Q: How does this 78-residue starting minibinder sit on its target, a MaoC-like domain-containing protein?

Target: MNPSQLPKRVPDANVVGAKVAFTRTLTEADVALFIGITWDVNPYHTDDIFVSKTRFKRRIVPGLLTASLLTHLGGLWAFLATEMHFEYLAPVYIGDSITAESEIVEVDPARGWVRLSCLCTNHNGEPVLRADVSGFPG

Starting design: GDDDLETVRLDVPPGITLTFPIAKKLFERLQAAGANRASVVRSERDPKRQAVRIRYRDGKEDAIRAEFERAMDELRRS

The two are predicted to dock like this:
């Protein structure tokens, strides 16, 4: 398959209703790198014995790591985000495939500013994260 | 300040899409009619349509609506 036939990751135009998305699997290595960068040593992300005794049963991916998937889309667009608001809807586990979607929901052309409504869903179609992001597209 | 501004949402007719250049020209016209700020949003009544959210000082709404309707008529004909 030609890689150029993958889902659109950058909007064709900065118009309300334009959507972009991508999918990737969150791996053990991703979590380890994130913990290394952030020093987020929360036992929910680091300690199998601790988490086995909780309702989660297995280590969960840090919420901000899941949220960071939205920055891939922003980066391709040279988007300069000024505000991001996140709501964590469900746990994400190592090995989950996450589809991150961003939709333009507001445009202020005088400022060159947009607001995005973003949703991350897992491979079962379940929402795991919602975000509102605003800033300046490239 | 912006705390004193009124707000109106005006639905864009079906079949019209406000791209950045079109929206910018529309905003210039609305500003001349008395709008302080405007942005393009999704219509609250029909999620497949756009709307313009316009902030303005009291007393300007009729002029703003009239200019918006004229601009939409022009876009519909083009």
């Amino acid at each position: 398959m030609n890689p150029s036939q993958l889902p659109k990751r950058v909007p064709d135009a900065n118009v309300v209703g334009a959507k972009v998305a991508f999918t990737r699997t969150l791996t053990e290595a991703d979590v380890a790198l994130f913990i290394g960068i952030t020093w987020d040593v929360n036992p929910y992300h680091t300690d199998d014995i601790f988490v086995s005794k909780t309702r989660f049963k297995r280590r969960i991916v840090p919420g901000l790591l899941t949220a960071s998937l939205l920055t891939h889309l922003g980066g391709l667009w040279a988007f300069l985000a000024t505000e991001m608001h996140f709501e964590y809807l469900a746990p994400v586990y190592i090995g989950d495939s996450i589809t991150a979607e961003s939709e333009i929901v507001e445009v202020d052309p005088a400022r060159g500013w947009v607001r995005l409504s973003c949703l991350c869903t897992n491979h079962n179609g379940e929402p795991v994260l919602r975000a509102d992001v605003s800033g300046f597209p490239g | 300040g912006d705390d004193d501004l009124e707000t109106v949402r005006l639905d864009v007719p079906p079949g019209i899409t406000l791209t950045f250049p079109i929206a910018k020209k529309l905003f210039e016209r609305l500003q001349a009619a008395g709008a302080n700020r405007a942005s393009v949003v999704r219509s609250e009544r029909d999620p497949k349509r756009q709307a313009v959210r316009i902030r303005y000082r009291d007393g300007k709404e009729d002029a703003i609506r009239a200019e918006f309707e004229r601009a939409m008529d022009e876009l519909r004909r083009s």

A: All structures and binding effects here are computed rather than measured. The binder's second strand lies along a target strand, where its Val40 makes a backbone hydrogen bond with target Val107 and rests against target Val16. Binder Ser39, Val41 and Arg53 gather around target Glu106, while binder Arg42 forms a salt bridge with target Glu103. From the binder's first helix, Phe20 and Ala23 meet target Pro109, and its loop residues Thr17 and Thr19 lean on target Val15. Each design is compared with the baseline, the best design so far.

Q: Is complex formation favoured or disfavoured by A38N with V40Y?

A: Disfavoured in the prediction, so the baseline stays. On the second strand, binder Ala38 only grazes target Asp108, whereas Val40 sits against target Val16. The variant has no reliable pose. Tyrosine may be too bulky for the valine's place, but this design cannot separate the two mutations.

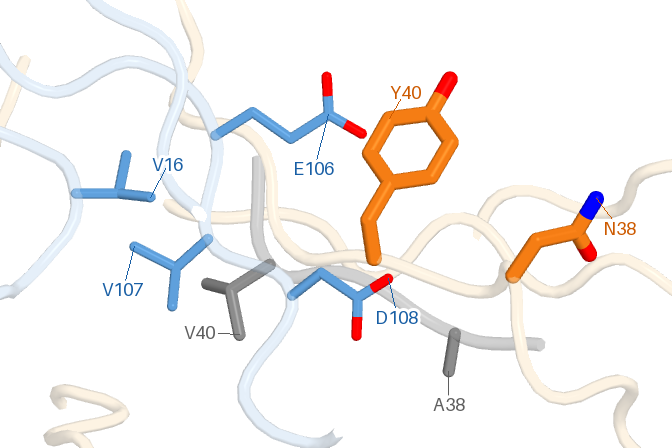
V40Y and A38N are laid onto the earlier pose, with old side chains in gray, new ones in orange and target Val16, Glu106, Val107 and Asp108 in blue. Dashes in these pictures mark polar contacts in a single prediction; the description keeps to bonds found in a majority of the models.

Q: Is it true that V41L would impair recognition of the target?

A: Not true; predicted recognition stays about steady, and the baseline stands. Either side chain at this strand position lies against target Glu106. The binder's loop threonines lose target Val15 and its Phe20 loses target Gly112, at no evident cost.

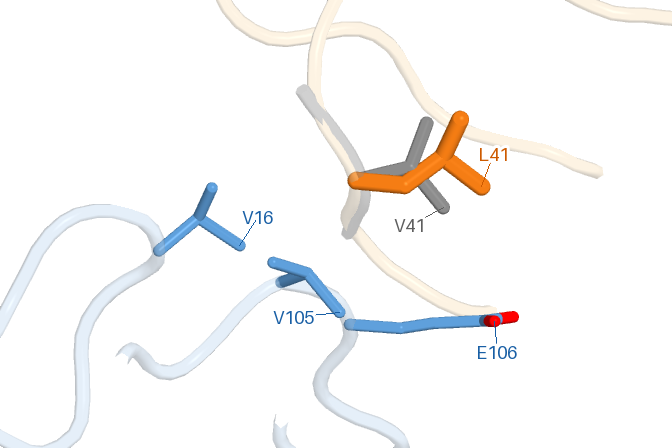
V41L is shown beside target Val16, Val105 and Glu106.

Q: What consequence do F27Y and V40G have for binding?

A: Predicted binding becomes weaker, and the pair is dropped. Binder Phe27, in the first helix, has no steady target contact beforehand, and the variant cannot be placed with confidence. Glycine removes the side chain that meets target Val16 and makes a strand more flexible, a plausible but untested cause.

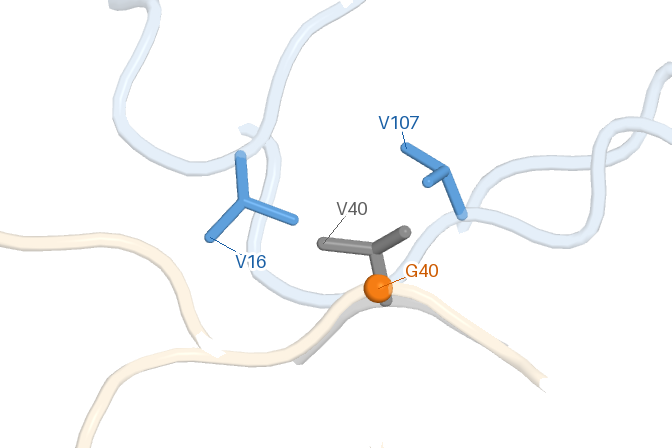
V40G is shown with target Val16 and Val107.

Q: Would a design with F20L and S39V be preferred over the baseline for engaging the target?

A: Yes, it is predicted to bind better and becomes the baseline. In the binder's helix, Phe20 touches target Val107, Pro109 and Gly112, while the smaller leucine keeps only Pro109. On its strand, Val39 gives up serine's hydrogen bond to target Glu106 but still lies against Glu106 and Asp108. Valine's branched side chain suits strands, and leucine may fit more easily, though neither can take the credit alone.

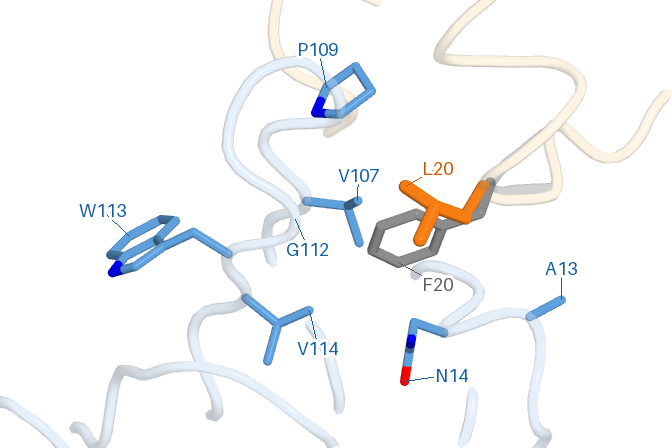
F20L is shown among target residues including Asn14, Val107, Pro109 and Gly112.

Q: Do A23L and A38R favour or disfavour complex formation?

A: They strongly disfavour it in the prediction and are discarded. Binder Ala23 sits against target Pro109, and Ala38 brushes target Asp108 and Pro109. No dependable pose emerges with the larger residues, perhaps because the binder needs to approach this surface closely.

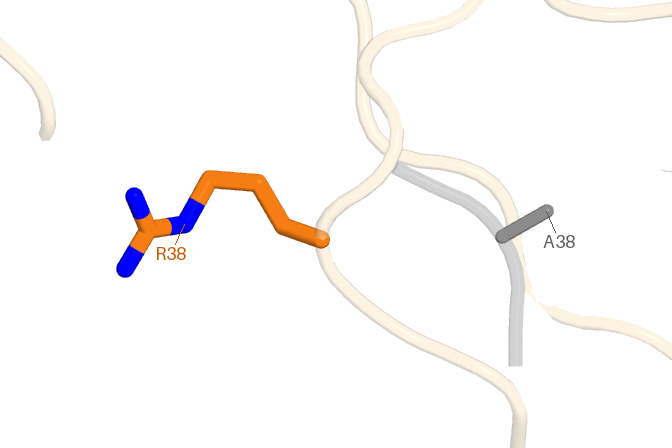
A38R is laid onto the earlier pose, with no target residue close enough to draw.

Q: V40Y on its own would impair recognition. True?

A: True, predicted recognition is severely impaired, so valine stays. Binder Val40 combines side-chain contact with target Val16 and a backbone bond to target Val107, and with tyrosine the binder has no convincing placement. This isolates the mutation and suggests that a large ring fits poorly where the strands pair.

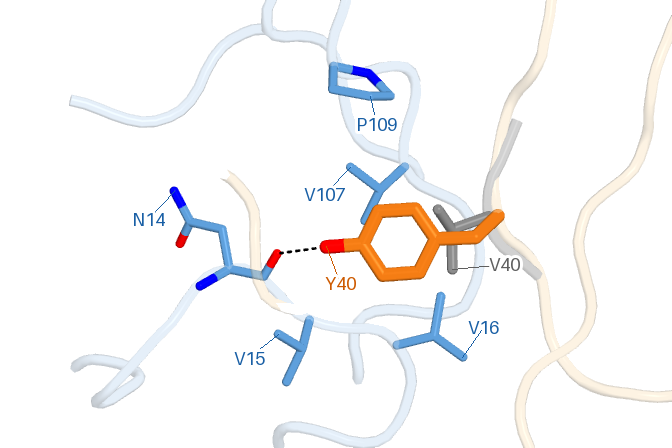
V40Y is shown near target Val15, Val16, Val107 and Pro109.

Q: What does E44K do to binding?

A: Essentially nothing in the prediction, and it is not kept. This binder loop position has no lasting target contact with either charge. Elsewhere, binder Leu20 gains a backbone hydrogen bond with target Asn14 and Val40 settles against target Val107, without apparent benefit.

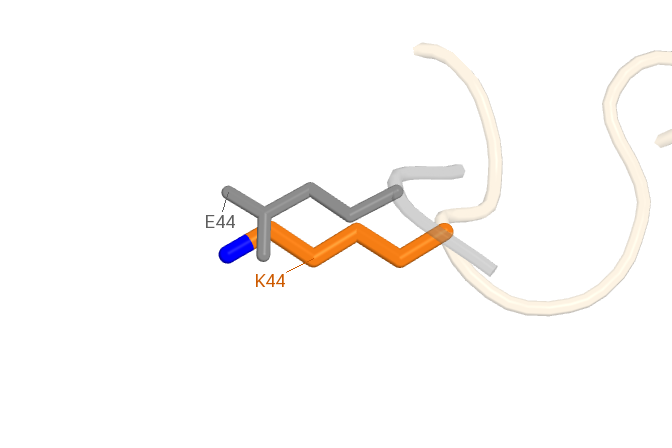
E44K is shown with no target residue near enough to draw.

Q: Would A23V with V39R be preferred over the baseline?

A: No, the baseline is predicted to bind far better. Binder Ala23 meets target Pro109, and Val39 lies across target Glu106 and Asp108. Arginine might seem a good partner for those acids, yet the variant finds no reliable pose. Added bulk at either position could be responsible.

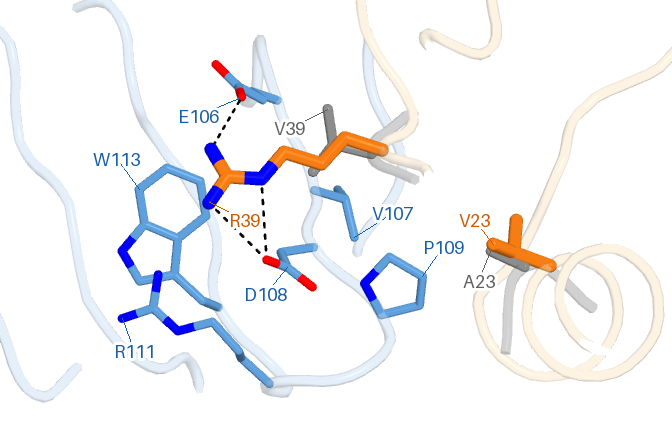
V39R and A23V are shown with target residues including Glu106, Asp108 and Pro109.

Q: Is complex formation favoured or disfavoured by Q50I?

A: Favoured, according to the prediction, and this design becomes the baseline. On the binder's third strand, Gln50 touches target Val16 and hydrogen bonds to its backbone. Isoleucine loses the bond but keeps the contact, and its nonpolar surface is probably a better match for valine. Binder Arg42 now also reaches target Val16 and Leu20 meets target Asn14, while Thr17 loses target Val15.

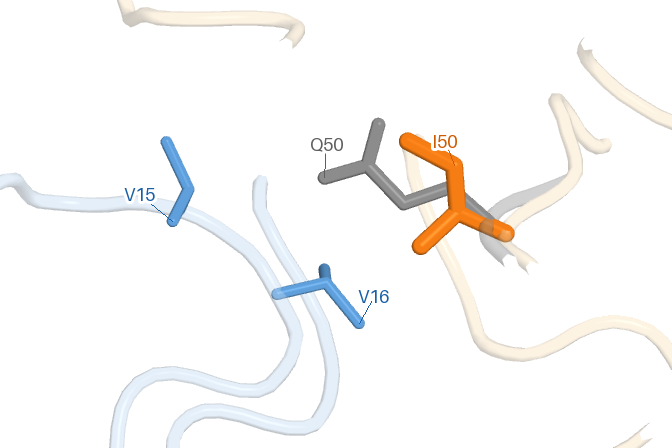
Q50I is shown beside target Val15 and Val16.

Q: Is it true that T17R would impair recognition?

A: Not true; computed recognition holds about level, and threonine stays. In the binder's loop, Thr17 only skims target Val15, and arginine likewise skims target Ala13 and Val15, neither of which offers a charged partner. Binder Thr19 gains target Val15 and Leu20 gains target Gly112, while Arg42 loses target Val16.

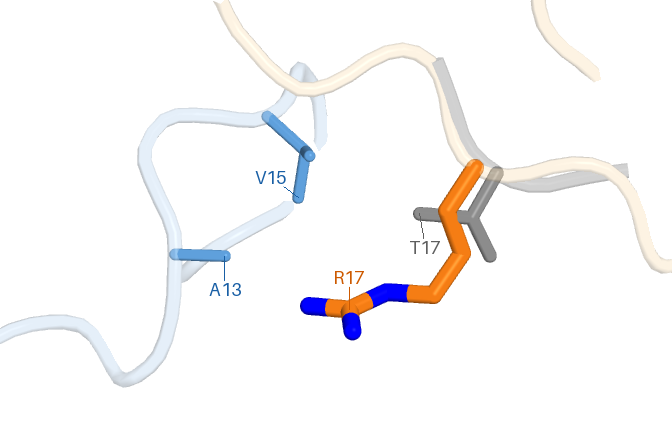
T17R is shown beside target Ala13 and Val15.

Q: What consequence do A23D and R37K have for binding?

A: Predicted binding becomes much weaker, so neither is kept. In the baseline, binder Ala23 rests on target Pro109, and Arg37 on the second strand forms a salt bridge with target Asp108 while lying near the like-charged target Arg111. The variant's pose is uncertain. A charge against proline may be costly, or lysine may replace arginine poorly.

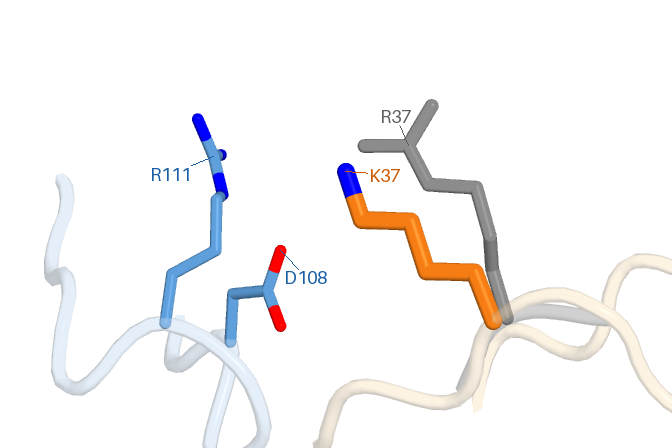
R37K is laid onto the earlier pose beside target Asp108 and Arg111.

Q: Would R9D with L20F be preferred for engaging the target?

A: No, the baseline is expected to bind far better. Binder position 9, on the first strand, has no steady target contact either way. Binder Leu20 touches target Asn14 and Val107, and phenylalanine adds Gly112, Val114 and Pro137. However, binder Arg37 loses its salt bridge to target Asp108, and Arg42 loses target Val16. The ring may shift the binder, or the charge reversal may disturb it indirectly; more contact at one position need not mean a better design.

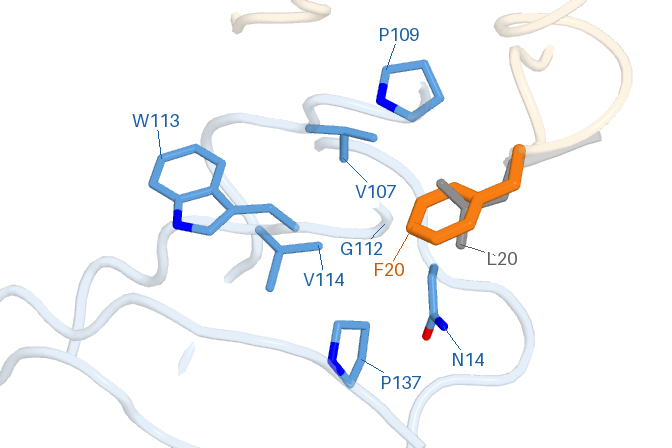
L20F is shown among target residues including Asn14, Val107, Gly112, Val114 and Pro137.

Q: Do T19P and F27Y favour or disfavour complex formation?

A: They favour it in the prediction, and both enter the baseline. Binder Phe27 by now touches target Ala110, and tyrosine extends that contact to target Pro109. In the loop, binder Thr19 grazes target Val15, while proline lightly brushes Ala13, Asn14 and Val15. Binder Leu20 trades packing against target Asn14 for a backbone hydrogen bond and gains target Gly112; Thr17 regains target Val15, though Arg37 loses its salt bridge. Proline may steady the entry to the helix and tyrosine may cover the target loop better, but their effects are not separated.

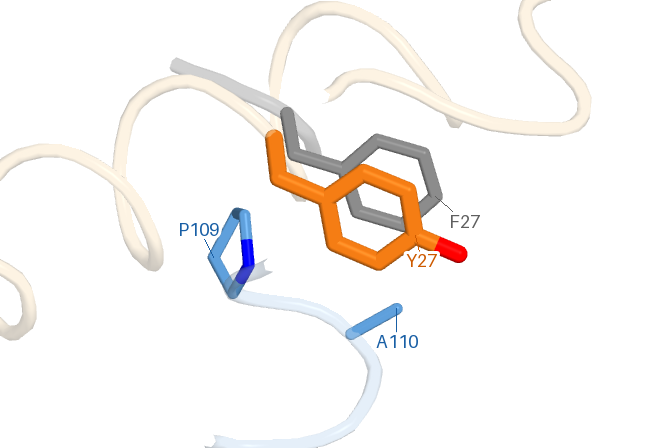
F27Y is shown beside target Pro109 and Ala110.

Q: V40A with V41L would impair recognition. True?

A: True, predicted recognition is impaired, and both valines stay. Binder Ala40 keeps the backbone bond to target Val107 but loses valine's side-chain contacts with Val16 and Val107. Binder Leu41 only skims target Glu106, where valine sits snugly. Since V41L alone makes little difference on an earlier baseline, lost packing at position 40 is the likelier cause.

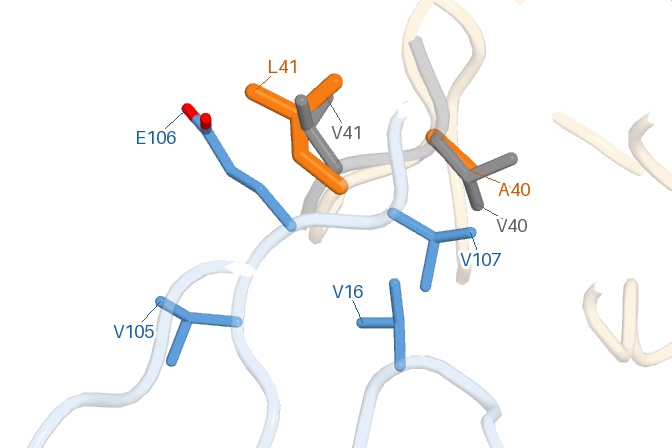
V40A and V41L are shown with target Val16, Val105, Glu106 and Val107.

Q: What happens to binding with P19D and R42P?

A: It weakens in the prediction, so the baseline holds. Binder Asp19 brushes the same target loop as proline does. Binder Pro42 still touches target Val16 but loses arginine's salt bridge to target Glu103. That loss may matter, as may proline's poor fit in a strand or a looser loop at position 19.

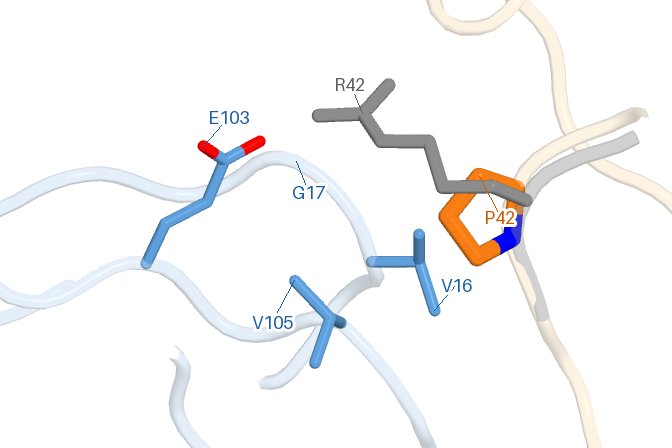
R42P is shown with target Val16, Gly17, Glu103 and Val105.

Q: Would A38I with V41Y be preferred over the baseline?

A: No; neither design is predicted to bind appreciably better, so the baseline remains. Binder Ile38 rests against target Pro109, which alanine hardly reaches, while Tyr41 has a lighter touch on target Glu106 than valine. Binder Arg53 loses its salt bridge to that glutamate, Val39 loses target Asp108 and Thr17 loses target Val15. Gains and losses may cancel.

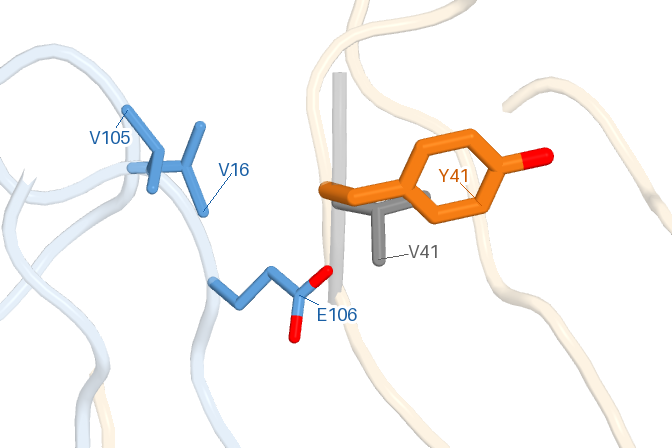
V41Y is shown beside target Val16, Val105 and Glu106.

Q: Is complex formation favoured or disfavoured by L20H?

A: Strongly disfavoured in the prediction, and leucine stays. Binder Leu20 bonds through its backbone to target Asn14 and nestles against target Val107, Pro109 and Gly112. Histidine keeps only Pro109, which binder Tyr27 now loses. A polar ring probably suits this largely nonpolar patch poorly, and a restored salt bridge from binder Arg37 to target Asp108 does not compensate.

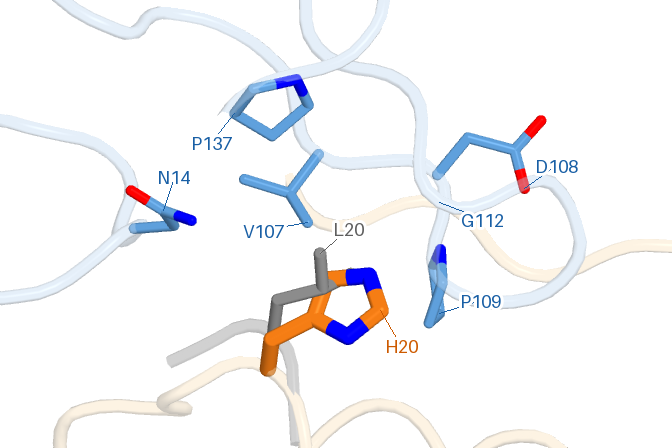
L20H is shown among target residues including Asn14, Val107, Pro109 and Gly112.

Q: Is it true that V40W would impair recognition?

A: True, predicted recognition suffers greatly, and the mutation is dropped. Binder Trp40 retains the backbone bond and contact with target Val107, but meets target Pro109 instead of Val16. Binder Leu20 loses target Asn14 and Gly112, and Thr17 loses target Val15, suggesting that the large ring displaces the neighbouring helix and loop.

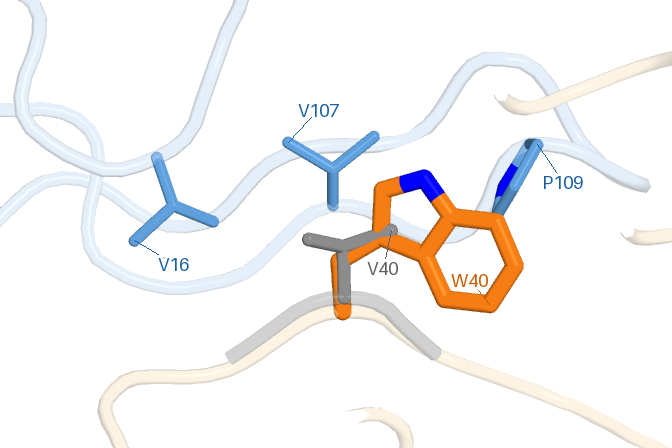
V40W is shown with target Val16, Val107 and Pro109.

Q: What consequence do A38G and R53Y have for binding?

A: Predicted binding becomes much weaker, and the baseline stands. Binder Ala38 lightly touches target Asp108 and Pro109, while Arg53 on the third strand pairs with target Glu106. The variant has no trustworthy pose. Tyrosine removes the charge and glycine may loosen the strand. Because the design with A38I and V41Y loses the same salt bridge without clear cost, that loss alone may not explain the result.

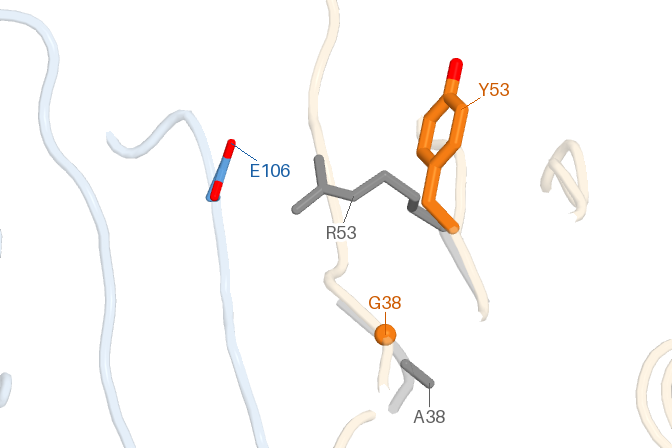
R53Y and A38G are laid onto the earlier pose with target Glu106.

Q: Which design is best overall?

A: The one carrying T19P, F20L, F27Y, S39V and Q50I. It is predicted to bind far better than the starting design, and its interface is modelled with confidence.

Final design: GDDDLETVRLDVPPGITLPLPIAKKLYERLQAAGANRAVVVRSERDPKRIAVRIRYRDGKEDAIRAEFERAMDELRRS

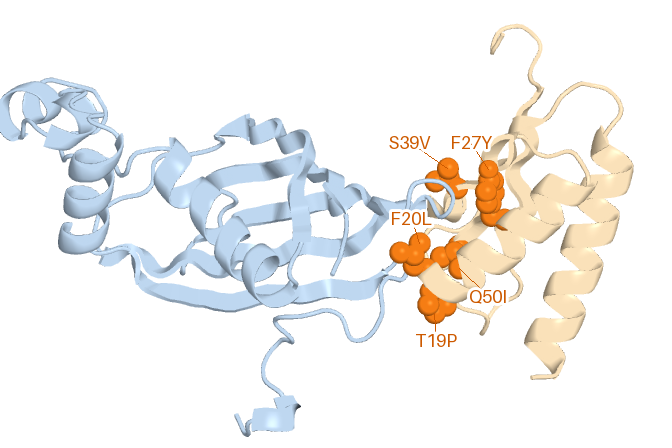
The whole final complex shows the target in pale blue and the binder in pale orange, with side chains that differ from the start as orange spheres.

Q: What does this target want from a binder?

A: The predictions favour a binder strand paired with target Val107 and surrounded by nonpolar side chains of moderate size. Valine is preferred at binder position 40, against target Val16 and Val107, leucine at 20, against target Val107, Pro109 and Gly112, and isoleucine at 50, against target Val16. Binder Pro19, Tyr27 and Val39 belong to favoured designs, although each arrives with another mutation. The best design also keeps a small Ala23 against target Pro109, with Arg42 and Arg53 facing target Glu103 and Glu106. Binder positions 17, 41 and 44 appear more tolerant.

The clearest things to avoid are large aromatics at binder position 40 and histidine at 20. With less certainty, because the mutations come in pairs, the predictions also disfavour shrinking binder Val40, enlarging or charging Ala23, returning phenylalanine to position 20, and putting glycine or proline into the pairing strand.